# Antibody Fv edits against ribosomal protein bL21

The target is large ribosomal subunit protein bL21 from Ehrlichia canis.

Target sequence: MFAVVETGGKQYKVKEQDVIRIEKLNASVGEEVTLSNVIALTDVNNNIVFTQSATVTASVLEQCRNDKIIIFKKKRRKNYRRKNGHRQYMTVLRVIKINNME

Starting Fv, with heavy (HC) and light (LC) chains each numbered sequentially: VH: EVQLVESGGGLVKPGGSLRLSCAASGFTFSSPSNHWVRQTPEKRLEWVATISNPEGKTYFPDSVKGRFTISRDNAKNSLYLQMNSLRAEDTAVYYCARLVLIFDGNLVRTIDVWGQGTTVTVSS VL: DIVMTQTPLSLSVTPGQPASISCKSSQRFVDSDGNTYLNWYLQKPGQSPQLLIYYISNRYSGVPDRFSGSGSGTDFTLKISRVEAEDVGVYYCMQDGFFPLTFGGGTKVEIK

A model of the two together, with the target as the first chain:
Amino acid sequence: MFAVVETGGKQYKVKEQDVIRIEKLNASVGEEVTLSNVIALTDVNNNIVFTQSATVTASVLEQCRNDKIIIFKKKRRKNYRRKNGHRQYMTVLRVIKINNME
Amino acid sequence: EVQLVESGGGLVKPGGSLRLSCAASGFTFSSPSNHWVRQTPEKRLEWVATISNPEGKTYFPDSVKGRFTISRDNAKNSLYLQMNSLRAEDTAVYYCARLVLIFDGNLVRTIDVWGQGTTVTVSS
Amino acid sequence: DIVMTQTPLSLSVTPGQPASISCKSSQRFVDSDGNTYLNWYLQKPGQSPQLLIYYISNRYSGVPDRFSGSGSGTDFTLKISRVEAEDVGVYYCMQDGFFPLTFGGGTKVEIK
Repeated sequence: MFAVVETGGKQYKVKEQDVIRIEKLNASVGEEVTLSNVIALTDVNNNIVFTQSATVTASVLEQCRNDKIIIFKKKRRKNYRRKNGHRQYMTVLRVIKINNME
Repeated sequence: EVQLVESGGGLVKPGGSLRLSCAASGFTFSSPSNHWVRQTPEKRLEWVATISNPEGKTYFPDSVKGRFTISRDNAKNSLYLQMNSLRAEDTAVYYCARLVLIFDGNLVRTIDVWGQGTTVTVSS
Repeated sequence: DIVMTQTPLSLSVTPGQPASISCKSSQRFVDSDGNTYLNWYLQKPGQSPQLLIYYISNRYSGVPDRFSGSGSGTDFTLKISRVEAEDVGVYYCMQDGFFPLTFGGGTKVEIK
């Protein structure tokens, strides 16, 4: 079963045990969070169901900064400017359960 | 599917002790906090204990502080309320309840699931 | 302690008609995260409380859209747009901003 969760203006297609990175939530590592904005899921028969009653329960694995993807080049560019330090804080979640309340 | 089932209630004399248990199914007690709430014979709801997760910090109102303790056993997926030095005013139906964090654009907390309750009667 | 005062104490409603329940707190209870945690519960006869509305106005999963919550500051309202027989019971507001957590005294809703 998959759910599409919308948060922070982004959509995430998830199943149980998936690990996702979302914009920071103010929750501690080890806490469970219920994501309530589920815009689609597939039922047990693989039918797509659009619902406002489904939720996703996830646990917080990590609170981190979103490191920019550093494309490793064979050599550094000649610029000595520091890299842009504006990183987004991110929360890493493990999906525990997709709840379908009809 | 999410269920909380309390047990351990009964009749006890003033000054006595009881230990209440709450067994969880359909989720684990790794949620942010768990509570005990009681309902008096007059149907008033009164909060009586909280244990936070993961820190295990405990909170009580003055009416029970020093007499009640709350604990959690994650291996048994269970919550406990130890009640000592019971008084007549502790007579109530005792519910366990879970706190959840819900994110829908903002991260908020609420008590979403309550057990069925277990009755404690303190009388001579 | 924050006192939560509900009015009315009881409400007798013709089926299909609206109902409105007020909950007023003795002071603001804005938590350190900036949120006002005001919840509404329904206790049907012989049952434990069930969550209807959390965070002033958010319907809990599975709660019919005839229930709505509103308010700010110290003044909060639960509305039922069309009361049905299954809505009978006692409604409680609850604040979760400051310890001790406190509940309103309840509003009994019944069908006439």

All structures and binding effects described here are computed predictions, and none has been measured.

## 1. What does HC F103Y do?

Predicted binding stays about the same. The edit adds a hydroxyl to an aromatic ring in CDR-H3, but neither version docks reliably, so there are no contacts to compare. The starting design remains the parent sequence.

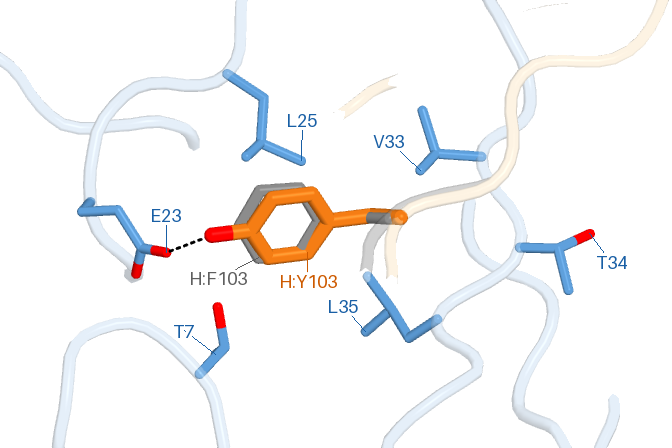
HC F103Y near target Thr7, Glu23, Leu25 and Leu35, with the old side chain gray, the new one orange and target residues blue. Dashes in these pictures mark polar contacts in a single prediction; the discussion ignores those that don't recur across predictions.

## 2. How does HC S30L/N53W/L101K fare?

This mutant is predicted to boost binding and becomes the parent sequence. The Fv now settles on a definite site. HC Leu30 in CDR-H1 rests against target Glu32, and HC Trp53 in CDR-H2 covers target Gly30 and Glu31, where glycine's lack of a side chain may leave room for a broad ring.

In CDR-H3, HC Lys101 forms a salt bridge with target Glu31, hydrogen-bonds to the backbone of target Asn26 and pairs its own backbone with that of target Thr34. All three new residues touch the target, and none can be credited alone.

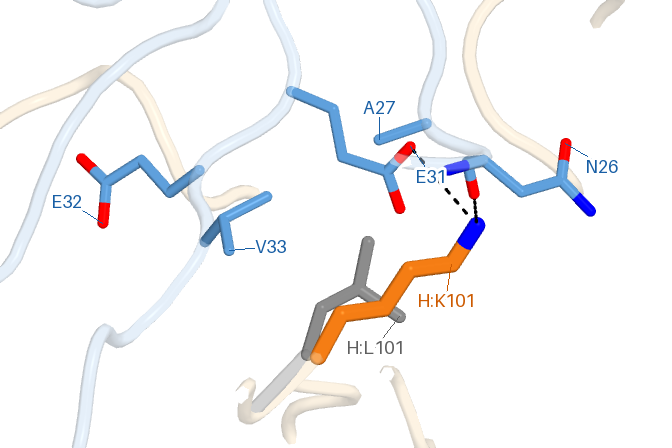
HC L101K with target Asn26, Ala27, Glu31, Glu32 and Val33.

## 3. What follows from HC T28N/L30Y/I102L?

The edits are predicted to diminish binding sharply. In the parent sequence, HC Thr28 hydrogen-bonds to target Glu32, HC Leu30 lies against that same glutamate, and HC Ile102 meets target Thr34. The mutant has no dependable placement. Reshaping CDR-H1 and CDR-H3 together may spoil their fit, though the edit responsible is unknown.

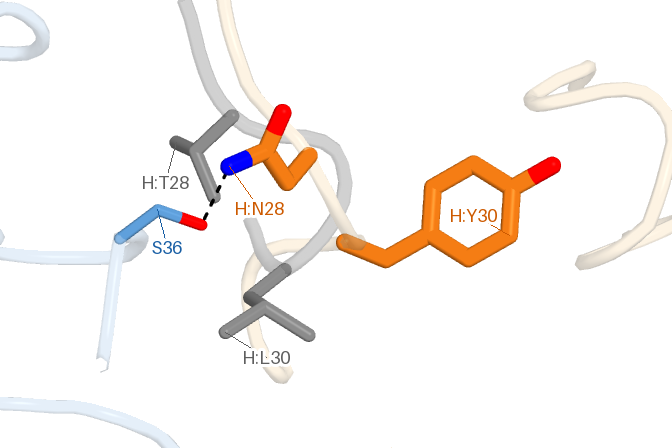
HC L30Y and T28N with target Ser36, the old binder laid onto the new pose.

## 4. What is the effect of HC F27D/S31G/E55N?

Binding is predicted to diminish greatly, and the Fv no longer docks convincingly. Of the replaced residues, only HC Ser31 has a steady contact, with target Glu32. HC Phe27 in CDR-H1 and HC Glu55 in CDR-H2 have none. Trading a ring for a charge while adding a flexible glycine could unsettle CDR-H1 itself.

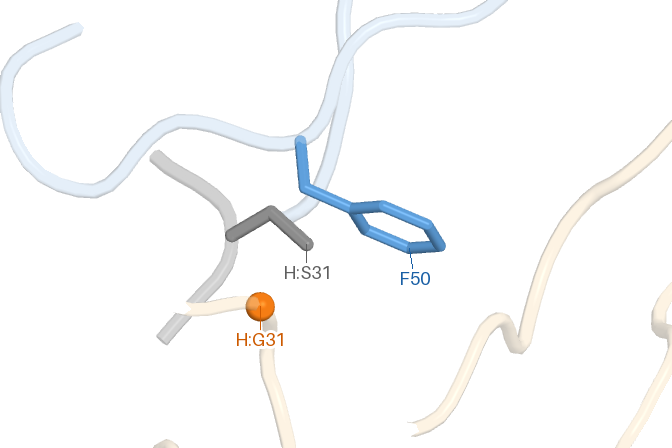
HC S31G with target Phe50, the old binder overlaid on the new pose.

## 5. How does HC T28V/K101H/D104S compare?

This combination is predicted to diminish binding severely, leaving no reliable pose. Valine lacks the hydroxyl that HC Thr28 offers target Glu32. Histidine is shorter than HC Lys101 and mostly neutral, making it a less likely salt-bridge partner for target Glu31. Serine replaces HC Asp104, a CDR-H3 residue that leans on target Ser36. These effects cannot be separated here.

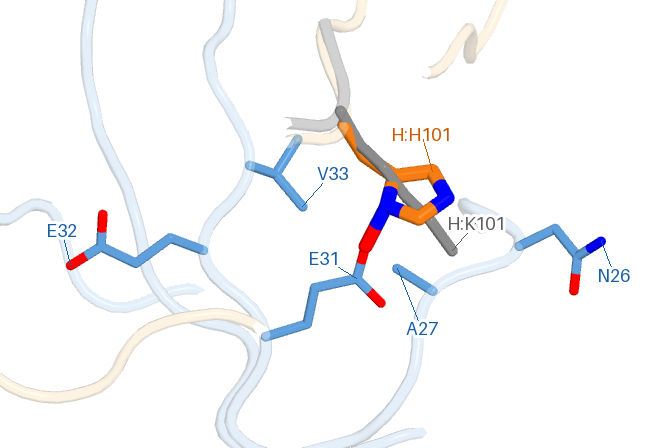
HC K101H beside target Asn26, Ala27, Glu31, Glu32 and Val33.

## 6. What happens with HC L30N/S31A/K101L?

The prediction is for greatly diminished binding. HC Leu30 and Ser31 both sit against target Glu32 in the parent sequence, and the edits make the first polar and strip the second of its hydroxyl. Leucine at HC 101 also removes the charge facing target Glu31. Without a trustworthy pose for the mutant, it is unclear which change matters.

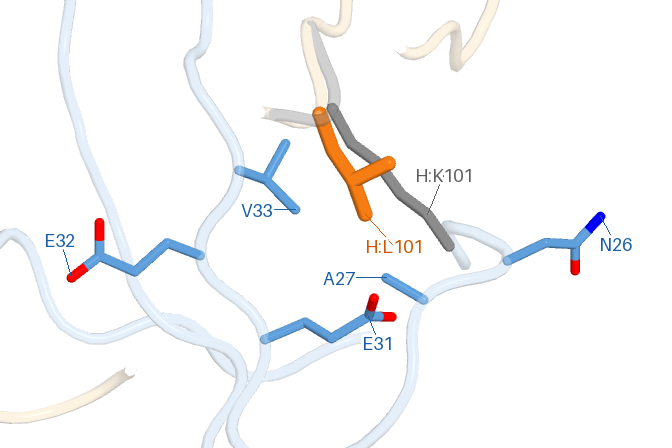
HC K101L beside target Asn26, Ala27, Glu31, Glu32 and Val33.

## 7. What does HC F103Y do in the current parent sequence?

Here it is predicted to boost binding, and the edit is carried forward. HC Phe103 nestles against target Thr7, Leu25 and Leu35 while its backbone bonds to target Thr34 and Ser36. Tyrosine keeps the leucine contacts and backbone bonds, gives up target Thr7 and gains a hydrogen bond to target Glu23.

A ring with a polar tip plausibly suits a hydrophobic patch bordered by an acid. Elsewhere, LC Ser61 gains a bond to the backbone of target Ser53, while HC Pro54 and Asp104 ease away from target Ser28 and Ser36, respectively. The contrast with mutant 1 suggests that tyrosine helps once the loop is seated.

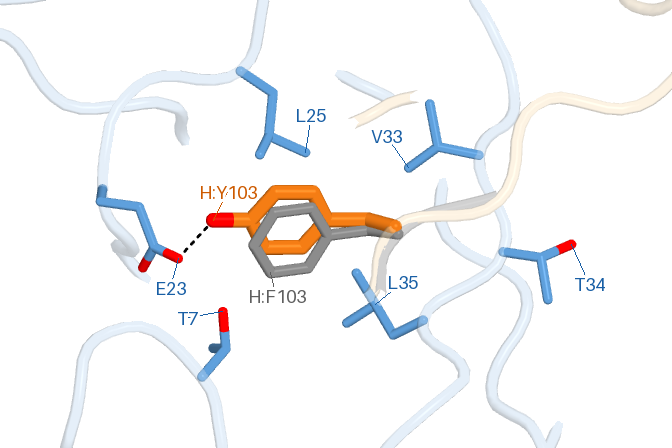
HC F103Y among target Thr7, Glu23, Leu25, Val33, Thr34 and Leu35.

## 8. Where does HC P32H/K101L/D104N lead?

Predicted binding is essentially unchanged, so the parent sequence stays. HC His32 hydrogen-bonds to target Glu32, where proline makes no lasting contact, but HC Ser31 loses its bond to that residue's backbone. HC Leu101 gives up the salt bridge yet lies against target Glu31 and Val33. HC Asn104, like the aspartate, only grazes target Ser36 and Asn37. Gains and losses may cancel, and lysine at HC 101 appears dispensable in this setting.

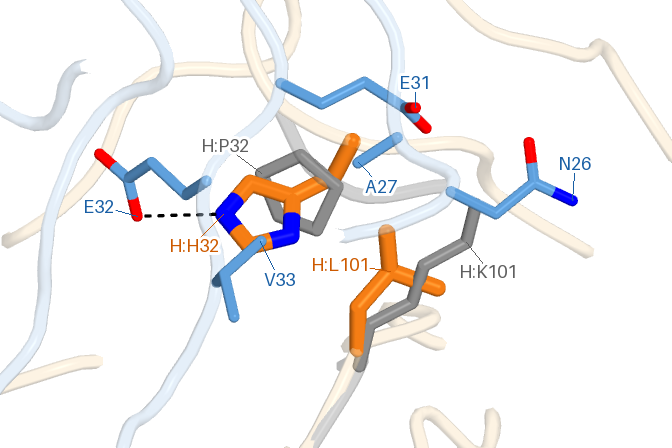
HC K101L and P32H with target Asn26, Glu31, Glu32 and Val33.

## 9. What comes of HC S31A/W53S/P54M?

These edits are predicted to diminish binding steeply, with no settled pose. Alanine lacks the hydroxyl of HC Ser31, which bonds to the backbone of target Glu32, and serine cannot span target Gly30 and Glu31 as HC Trp53 does. HC Pro54 has no steady contact in the parent sequence but may stiffen CDR-H2. Any of these losses could contribute.

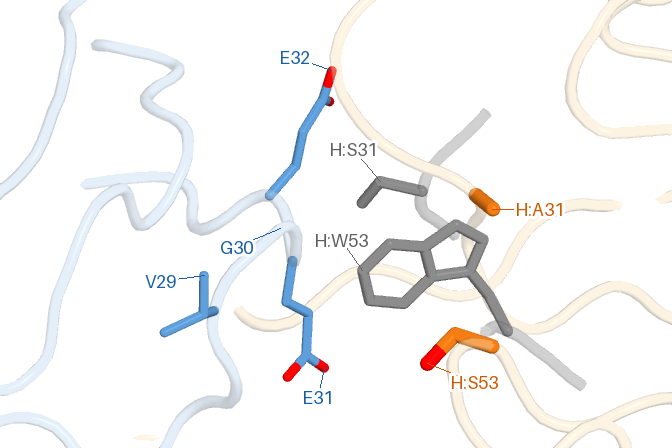
HC S31A and W53S with target Val29, Gly30, Glu31 and Glu32.

## 10. How does HC K101T affect binding?

Threonine is predicted to boost binding, and this mutant becomes the parent sequence. HC Thr101 replaces the salt bridge to target Glu31 with a hydrogen bond, adds contact with target Val33 and keeps the backbone pairing with target Thr34. Its hydroxyl and methyl groups seem well matched to neighbouring acidic and nonpolar side chains.

The pose shifts, and HC Arg109 in CDR-H3 now forms the salt bridge with target Glu31 and bonds to the backbone of target Asn26. A small, neutral residue at HC 101 may let the arginine approach. Hydrogen bonds from HC Ser31 to target Glu32 and from LC Ser61 to target Ser53 are lost.

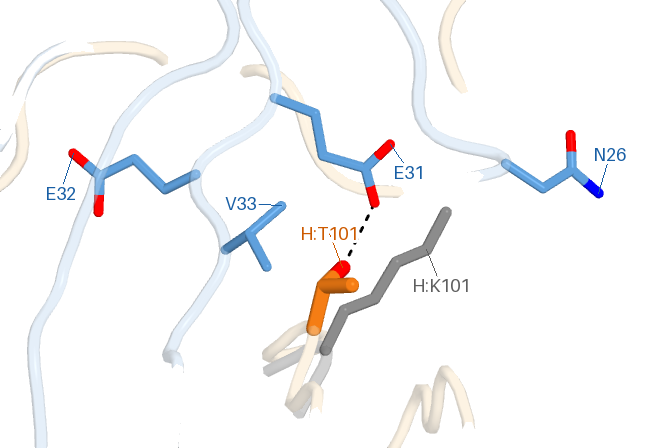
HC K101T with target Asn26, Glu31, Glu32 and Val33.

## 11. What does HC P32H do alone?

Binding is predicted to hold about level, and the edit is not kept. Unlike proline, HC His32 hydrogen-bonds to target Glu32. As the pose shifts, HC Ser31 also meets that glutamate, HC Leu107 reaches target Ala27, and the backbone of LC Gly62 bonds to target Ser53. The contacts do not explain why these additions bring no gain.

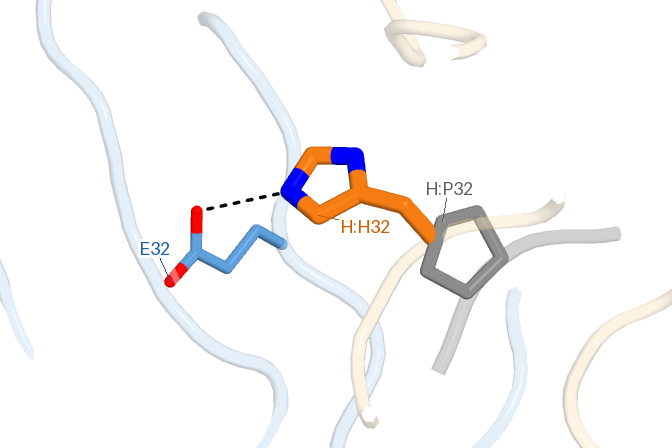
HC P32H beside target Glu32.

## 12. How does HC F29H/W53K/D104A fare?

The mutant is predicted to diminish binding by a wide margin, although it still docks in a shifted pose. HC Trp53 covers target Ser28, Gly30 and Glu31, whereas lysine only bonds to the backbone of target Val29. HC His29 meets target Gly30 and bonds to target Ser59, where phenylalanine merely brushes the glycine. HC 104 skims target Ser36 before and after. Losing the indole surface may be costly, but altered loop shapes could matter as much.

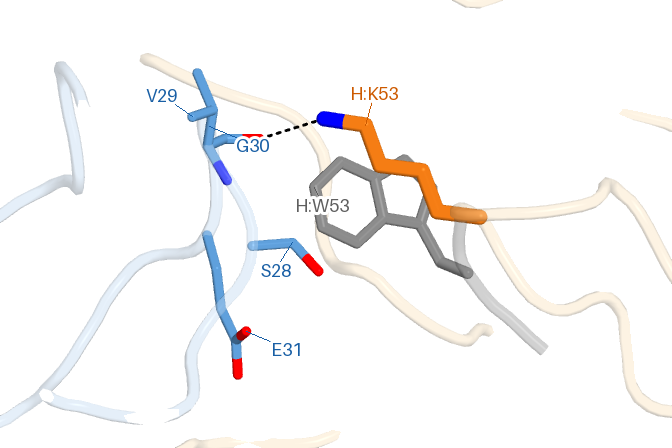
HC W53K with target Ser28, Val29, Gly30 and Glu31.

## 13. What results from HC F29L/Y103F/D104N?

Predicted binding diminishes drastically, and no clear placement emerges. In the parent sequence, HC Phe29 and Asp104 make only glancing contact with target Gly30 and Ser36, respectively. HC Tyr103 lies on target Leu25 and Leu35, now without its bond to target Glu23, and phenylalanine could offer similar packing. The contacts alone do not account for so large a drop.

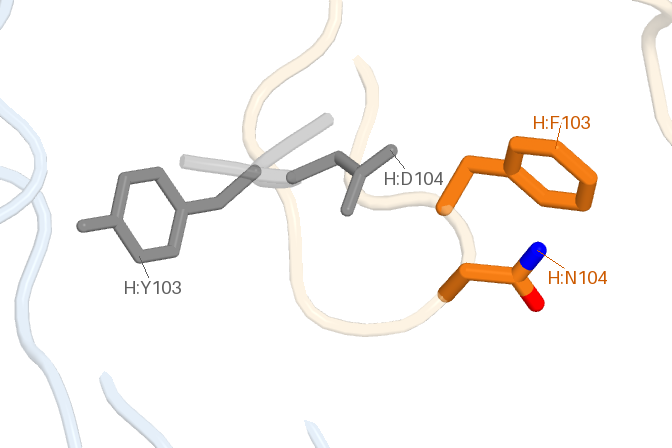
HC Y103F and D104N, with the old binder superimposed on the new pose.

## 14. What about HC D104Q/R109E with LC S61I?

Together they are predicted to diminish binding heavily, and docking becomes uncertain. HC R109E puts a negative charge where arginine pairs with target Glu31 and bonds to target Asn26, so repulsion is a plausible cause. It is not isolated, however: HC Asp104 changes too, as does LC Ser61, a CDR-L2 residue lightly touching target Ser53 and Met101.

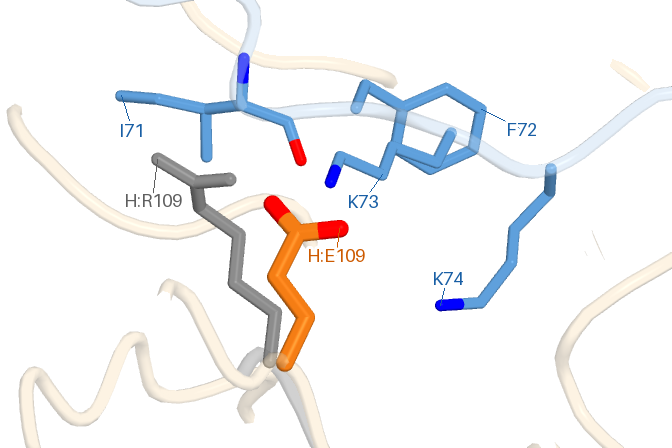
HC R109E with target Ile71, Phe72, Lys73 and Lys74, the old binder laid onto the new pose.

## 15. What does HC D104N do alone?

This single edit is predicted to diminish binding greatly, leaving no credible pose. HC Asp104 only grazes target Ser36, so direct contact does not explain the result. Its charge may help organise CDR-H3 in this parent sequence. Any such role depends on context, since mutant 8 carries the same edit, with different residues at HC 32 and 101, at no net cost.

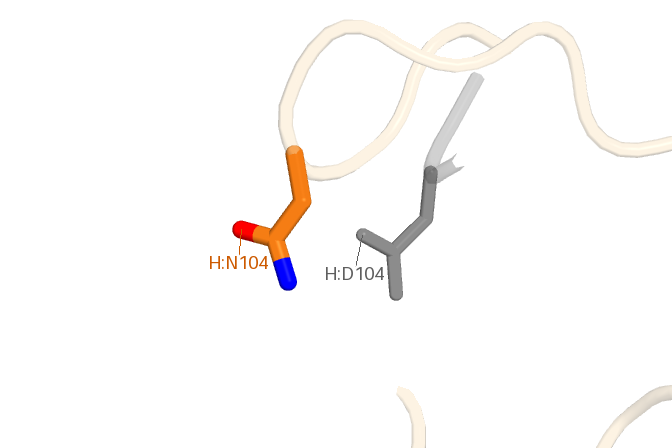
HC D104N, with the old binder overlaid on the new pose.

## 16. How does HC T28H/W53Q with LC S61T compare?

Little change in binding is predicted, and the parent sequence stands. HC Gln53 keeps none of tryptophan's steady contacts with target Ser28, Gly30 and Glu31, but the pose shifts so that HC Leu30 meets target Gly30 and HC Pro32 meets target Glu31. HC His28 lies against target Glu32 and bonds to it through its own backbone, while LC Thr61 rests on target Met101, both firmer contacts than before. These may offset the missing ring.

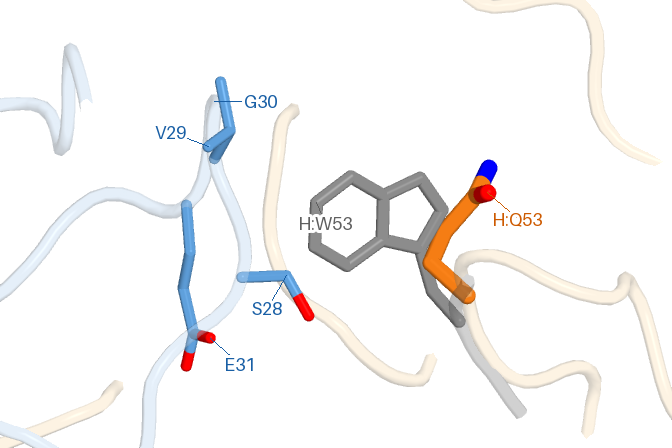
HC W53Q with target Ser28, Val29, Gly30 and Glu31.

## What does this target want from a binder?

The best design overall is mutant 10, which carries HC S30L/N53W/L101T/F103Y relative to the start. These edits are predicted to boost binding greatly, and the modelled interface is moderately confident.

Final sequence: VH: EVQLVESGGGLVKPGGSLRLSCAASGFTFLSPSNHWVRQTPEKRLEWVATISWPEGKTYFPDSVKGRFTISRDNAKNSLYLQMNSLRAEDTAVYYCARLVTIYDGNLVRTIDVWGQGTTVTVSS VL: DIVMTQTPLSLSVTPGQPASISCKSSQRFVDSDGNTYLNWYLQKPGQSPQLLIYYISNRYSGVPDRFSGSGSGTDFTLKISRVEAEDVGVYYCMQDGFFPLTFGGGTKVEIK

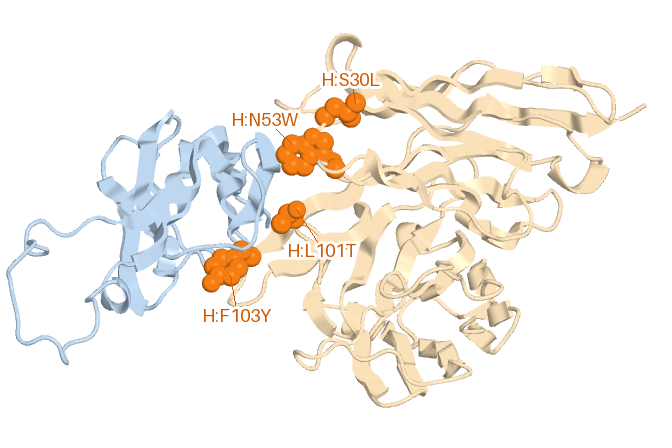
The whole final complex, with the target pale blue, the binder pale orange and side chains that differ from the start as orange spheres.

The predictions favor an interface carried by CDR-H3, whose backbone pairs with target Thr34 and Ser36. They prefer a small, polar threonine at HC 101 beside target Glu31 and Val33, and an aromatic tyrosine at HC 103 over target Leu25 and Leu35. Nonpolar HC Leu107 rests on target Asn26, and positive HC Arg109 complements target Glu31. In CDR-H2, the broad ring of HC Trp53 covers target Ser28, Gly30 and Glu31, with HC Pro54 also against the serine, although glutamine at HC 53 is tolerated alongside other edits.

The predictions also favor keeping HC Asp104 in this design, despite its slight contact. On the weaker evidence of combined edits, they argue against an acid at HC 109, serine or lysine at HC 53, and replacing HC Phe27, Phe29, Leu30 or Ser31.